The starting design is a 65-residue minibinder whose two helices lie against a DUF3010 domain-containing protein from Pseudomonadota.

Target sequence: MSKICGIELKGHEAIFTVLENKGDDSFAVKAVDKKKISLKDSENRECIKEFKKEINEFFDTNDVSKIYIKKRNKKGDFAGGADTFKMEAIIQDSDVEDVILISSQAISSYQKKNDADMPSELNKYQHNAYLTAVTGAKK

Starting binder sequence: GMSAEERDIEYFVLRQELSDVEGDIADVRYRMRRRGADHEALIAELRRFLRAYRILRRRIARFEQ

A model of the two together, with the target as the first chain:
Amino acid sequence: MSKICGIELKGHEAIFTVLENKGDDSFAVKAVDKKKISLKDSENRECIKEFKKEINEFFDTNDVSKIYIKKRNKKGDFAGGADTFKMEAIIQDSDVEDVILISSQAISSYQKKNDADMPSELNKYQHNAYLTAVTGAKK
Amino acid sequence: GMSAEERDIEYFVLRQELSDVEGDIADVRYRMRRRGADHEALIAELRRFLRAYRILRRRIARFEQ
């Protein structure tokens, strides 16, 4: 079965939730050995290469075929930190071709309509990555 | 005017943006503890994120009244 992956980019960390499609609107959390991967130094070429290698290995190991990334603001008072956009670009250029950005508006709208419970398998810091995946998959 | 549904969605968006900024603040503080950190640049980043935090807190407070 193909798996989908929701991603929240926070500081210098990419946070993951991997979901398995169980049916039309039903998803189960796939257990994974890593829930975060870090871009240790975004100004260092070898760190960038290592991040890309780690994310590609993660996607391959977990059979990820579609990625949903929580979109961050590029401009204004609430613009994300620079490293979030470097990680975003590296993931968009990963071995997985199907990468979709999901807005905070879409996530909030989904959350309001569905009153979604957090699966007990997830750490609290994975909450936004999970919401990103289910929001993207339900569209 | 903004509908009740639109107001609820805006509130959730603000909560998400606040969580984002809290993460950015935590990250800058973590990087400031590293040996050889560029403290002047990091302090400038921190000031920007703290300003954003205060703005978001004020906007959220208006929704929670």

The binder's first helix runs from target Lys112, past target Lys70 and Arg72, to target His12. Its second helix rests on the target loop around Phe78. All structures and binding outcomes here are computed predictions rather than measurements. Each candidate mutates the best binder design so far and is compared with it.

Would Arg48Phe be a gain or a loss for binding?

Result: A predicted gain, and the mutation is kept. On the binder's second helix, Arg48 hydrogen-bonds to the backbone of target Ala79, whereas phenylalanine lies against target Asp77. This exchange alone does not explain the gain.

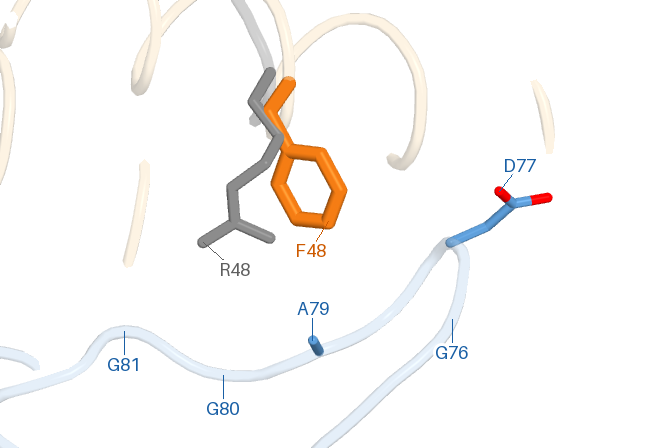
Arg48Phe, with the old side chain gray, the new one orange, and target residues including Asp77 and Ala79 blue. Only one of the repeated predictions is pictured each time, with dashes for its possible hydrogen bonds; only those that persist from model to model count as bonds in the text.

After Asp20Glu and Gly23Glu, how well does the binder bind?

Result: Probably far less well, so both are dropped. Midway along the first helix, Asp20 forms salt bridges with target Lys70 and Arg72, while binder Gly23 grazes target Lys10. The mutant cannot be placed reliably. Longer side chains may crowd this stretch, but either mutation could be responsible.

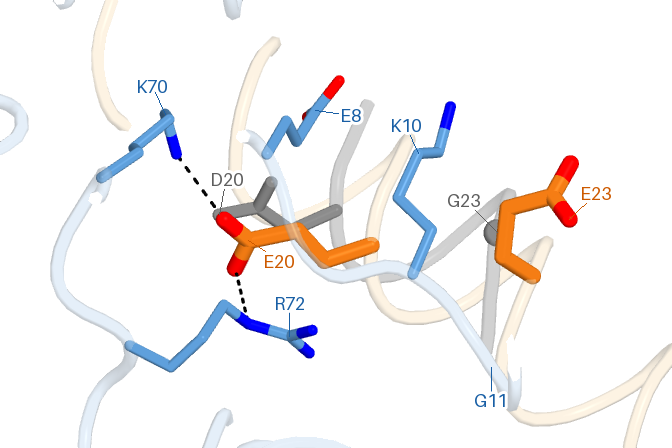
Asp20Glu and Gly23Glu with target Lys10, Lys70 and Arg72.

Is Asp8Ser with Arg59Lys good or bad news for binding?

Result: Neutral news in the prediction, and neither is kept. Binder Ser8 still touches target Lys112 but loses aspartate's salt bridge. Binder position 59 only brushes target Phe78 with either side chain.

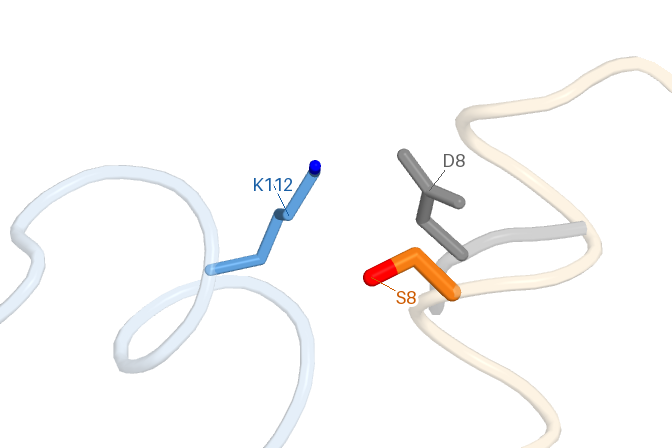
Asp8Ser beside target Lys112.

What is the binding consequence of Glu17Arg with Leu56Tyr?

Result: Reduced predicted binding, and the pair is dropped. Binder Glu17 hydrogen-bonds to target Asn73, which arginine hardly contacts. Binder Tyr56 rests on target Phe78 as leucine does. The lost bond is a plausible cause, though tyrosine's bulk may also matter.

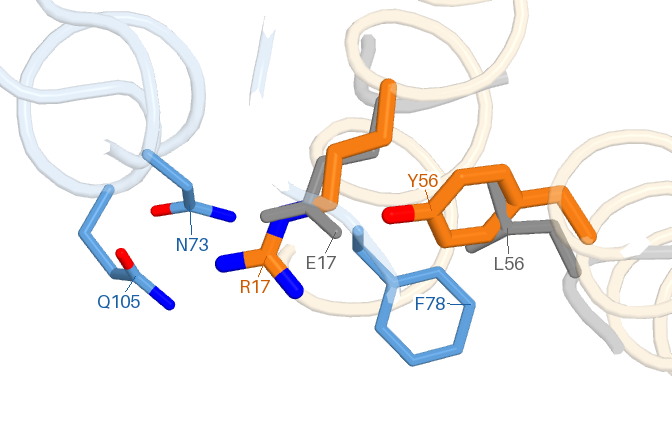
Glu17Arg and Leu56Tyr with target Asn73, Phe78 and Gln105.

For tighter binding, is Glu17Asn one to make or to skip?

Result: Likely one to make, since predicted binding improves, and it is carried forward. Binder Asn17 keeps the hydrogen bond to target Asn73 and adds packing against target Phe78. A shorter, neutral amide may suit the edge of this aromatic ring better than a charged group.

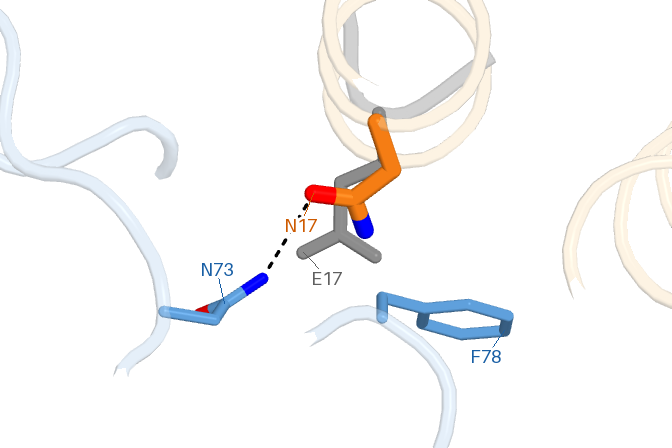
Glu17Asn beside target Asn73 and Phe78.

How do Tyr11Glu and Arg34Leu alter recognition of the target?

Result: Predicted recognition improves, and both are kept. Binder position 11 has no lasting target contact before or after. In the binder's loop, Leu34 stays against target Asp41 but gives up arginine's salt bridge to it. The backbone of target Lys40 now hydrogen-bonds to binder Tyr30 instead of Arg34. Neither mutation can be credited alone.

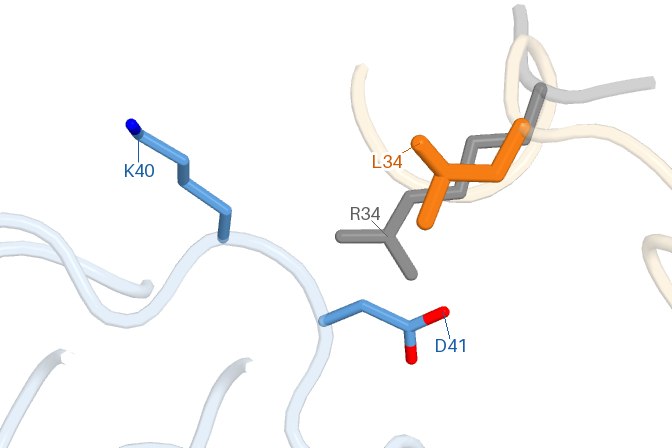
Arg34Leu beside target Lys40 and Asp41.

Would Asp24Tyr be a gain or a loss for binding?

Result: A large predicted loss, so aspartate stays. Binder Asp24 forms a salt bridge with target Arg72 and hydrogen-bonds to the backbone of target Gly81. Tyrosine instead lies against target Gly80, Gly81 and Thr84, and binder Asp20 also loses Arg72. Added packing apparently cannot replace this charge network.

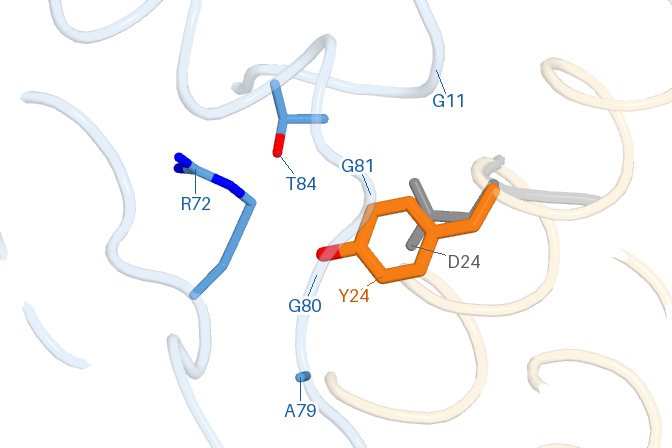
Asp24Tyr with target Arg72, Gly80, Gly81 and Thr84.

After Asp24Ile and Ala52Ile, how well does the binder bind?

Result: Probably far less well, and neither is kept. No dependable bound arrangement emerges. Isoleucine cannot supply binder Asp24's salt bridge to target Arg72, and it adds bulk where binder Ala52 meets target Phe78. Either change could contribute.

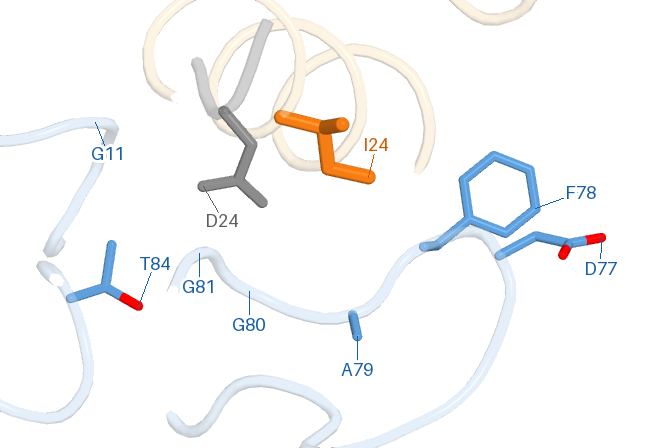
Asp24Ile with target Phe78, Gly81 and Thr84.

Is Ile9Val with Ser19Asp good or bad news for binding?

Result: Neither, as predicted binding is about the same, and the pair is left behind. Binder Val9 preserves contact with target Ser108. Binder Asp19 replaces serine's hydrogen bond to target Lys10 with a salt bridge and bonds to target Asn128. It also sits near target Glu8, where repulsion may cancel the benefit.

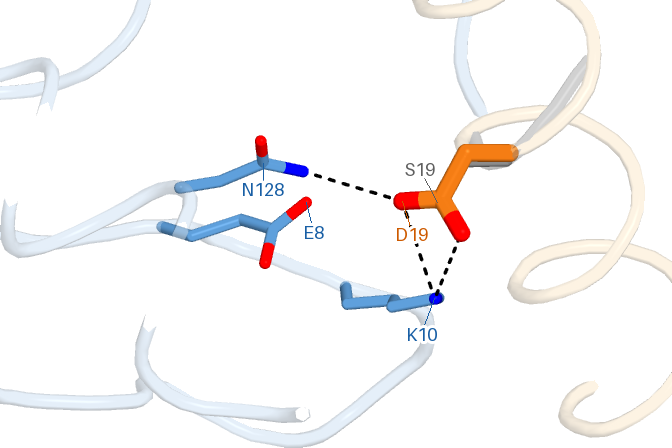
Ser19Asp with target Glu8, Lys10 and Asn128.

What does Asp24Asn mean for binding?

Result: Reduced predicted binding, so it is dropped. Binder Asn24 hydrogen-bonds to the target backbone at Ala79 and Gly81 but cannot form the salt bridge to target Arg72. The bridges from binder Asp20 to target Arg72 and binder Arg31 to target Asp83 also disappear. Because asparagine is nearly aspartate's size, this points to a need for negative charge.

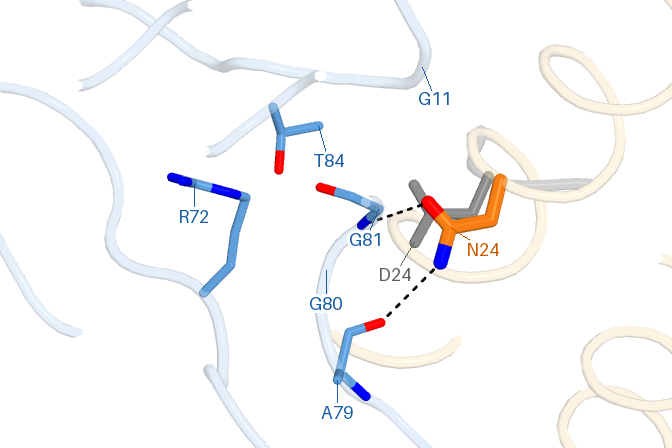
Asp24Asn with target Arg72, Ala79 and Gly81.

For tighter binding, is Phe12His with Asp27Ser one to make or to skip?

Result: Likely one to make, as predicted binding rises, and both are carried forward. Binder Phe12 rests on target Ile107 and Ser108; histidine hydrogen-bonds to that serine and touches target Gln111. Binder Ser27 keeps aspartate's hydrogen bond to target His12, adds a bond to its backbone, and removes a negative charge near target Asp83. Both plausibly fit their polar surroundings better, but their contributions are not separated.

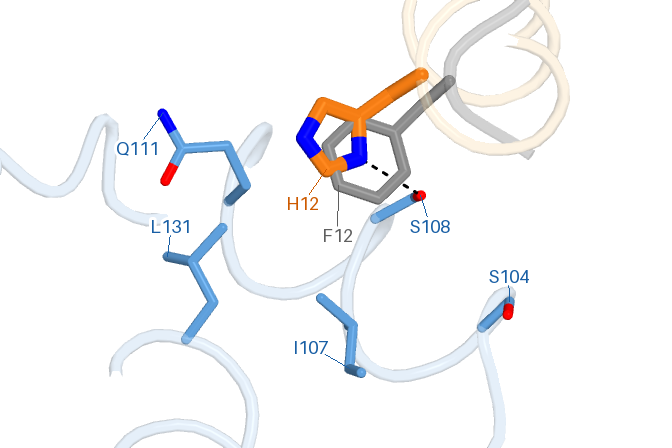
Phe12His with target Ile107, Ser108 and Gln111.

How do Asp8Tyr and Ala52Ile alter recognition of the target?

Result: Predicted recognition worsens greatly, and both are dropped. Binder Tyr8 lies against target Gln111 and Lys112 without aspartate's salt bridge, and binder His12 loses target Ser108. Binder Ile52 touches target Asp77 as well as Phe78. Both candidates containing Ala52Ile fare very poorly, suggesting crowding, but neither isolates it.

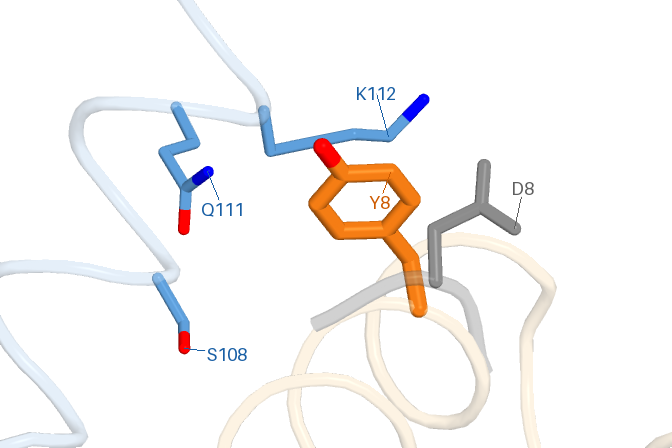
Asp8Tyr with target Ser108, Gln111 and Lys112.

Would Phe48Arg be a gain or a loss for binding?

Result: Neither one is predicted, so phenylalanine stays. Restoring binder Arg48 trades packing against target Asp77 for the original bond to the backbone of target Ala79. Phenylalanine's earlier advantage may depend on the rest of the sequence.

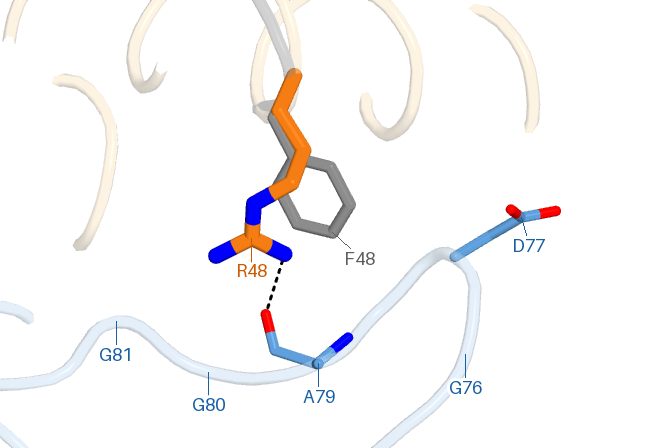
Phe48Arg beside target Asp77 and Ala79.

After Gln16Glu, how well does the binder bind?

Result: Probably less well, so glutamine stays. Binder Gln16 nestles against target Lys70, Ser104 and Ile107, hydrogen-bonding to target Ser108 and the Ser104 backbone. Glutamate instead forms a salt bridge with target Lys70 and bonds to target Asn128, close to target Glu8. Repulsion from that acid and the loss of glutamine's hydrogen-bond donor may outweigh the new bridge.

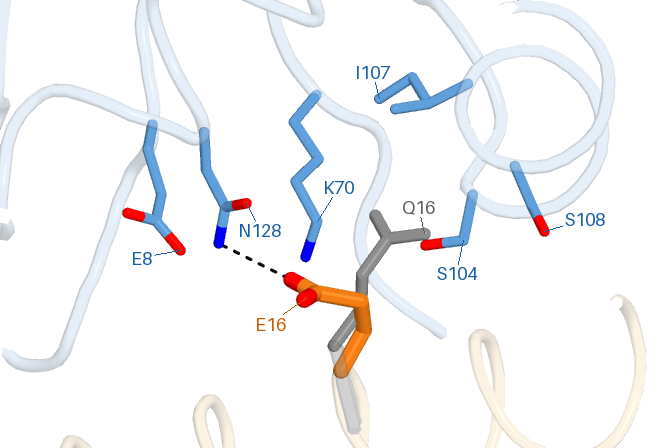
Gln16Glu with target Glu8, Lys70, Ser104 and Asn128.

Is Asp20Thr with Phe48Ile good or bad news for binding?

Result: Bad news, with predicted binding falling sharply, and neither is kept. Binder Thr20 still touches target Arg72 but lacks the salt bridges to it and target Lys70. Binder Ile48 has no stable contact, and binder Asn17 loses its bond to target Asn73. The missing charge is a likely cause, although the mutations are not tested separately.

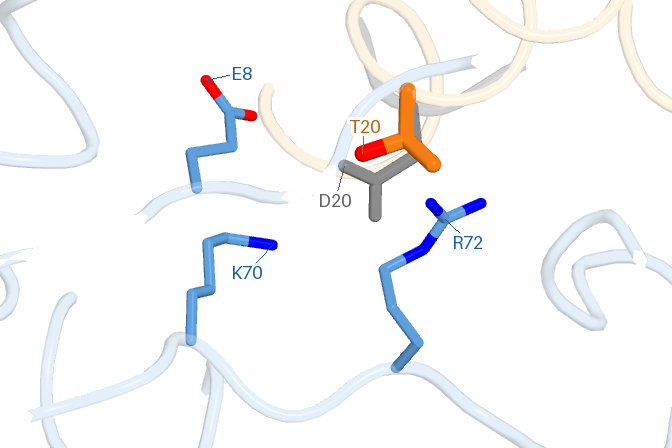
Asp20Thr with target Glu8, Lys70 and Arg72.

What is the binding consequence of Asp8Ser with Phe49Pro?

Result: Reduced predicted binding, and the pair is dropped. Binder Ser8 exchanges the salt bridge to target Lys112 for a hydrogen bond. Binder Phe49 covers target Gly80 and Gly81, whereas proline loses that contact and may distort the second helix. Since Asp8Ser is tolerated in an earlier pair, proline is the likelier cause.

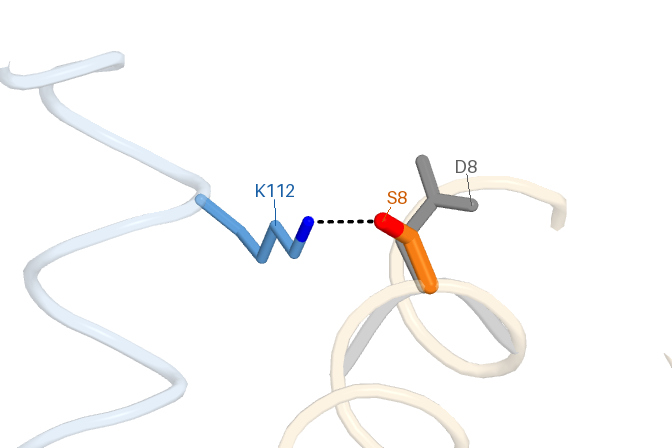
Asp8Ser next to target Lys112.

The best design overall carries Tyr11Glu, Phe12His, Glu17Asn, Asp27Ser, Arg34Leu and Arg48Phe. Its predicted binding ranks far above that of the start, and its interface is modelled with confidence.

Final binder sequence: GMSAEERDIEEHVLRQNLSDVEGDIASVRYRMRLRGADHEALIAELRFFLRAYRILRRRIARFEQ

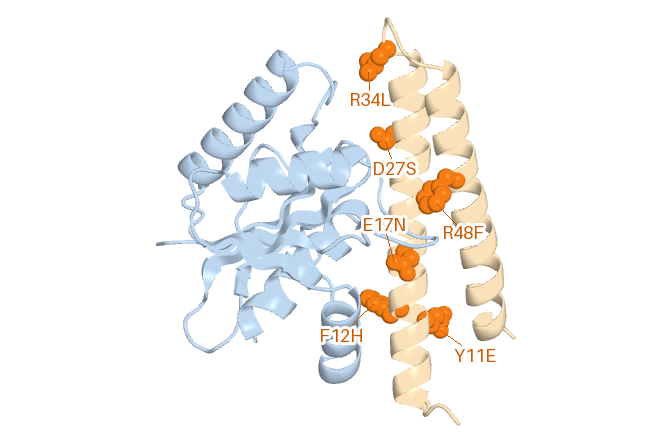
The final complex, with the target pale blue, the binder pale orange, and side chains that differ from the start as orange spheres.

The predictions favor aspartates at binder positions 20 and 24, facing the basic patch of target Lys70 and Arg72. Around them, they favor neutral hydrogen-bonding side chains on the binder: His12 and Gln16 toward target Ser108, Asn17 toward target Asn73, and Ser27 toward target His12. On the second helix, the preferred design sets Phe49 against target Gly80 and Gly81, and a small Ala52 with hydrophobic Ile55 and Leu56 against target Phe78. In that design, binder position 48 accepts phenylalanine or arginine.

The predictions argue against removing the charge at binder position 24 or placing an acid at position 16, near target Glu8. With less certainty, because the evidence comes from paired mutations, they also disfavor replacing binder Asp20, putting arginine at 17, adding bulk at 23 or 52, and introducing proline at 49.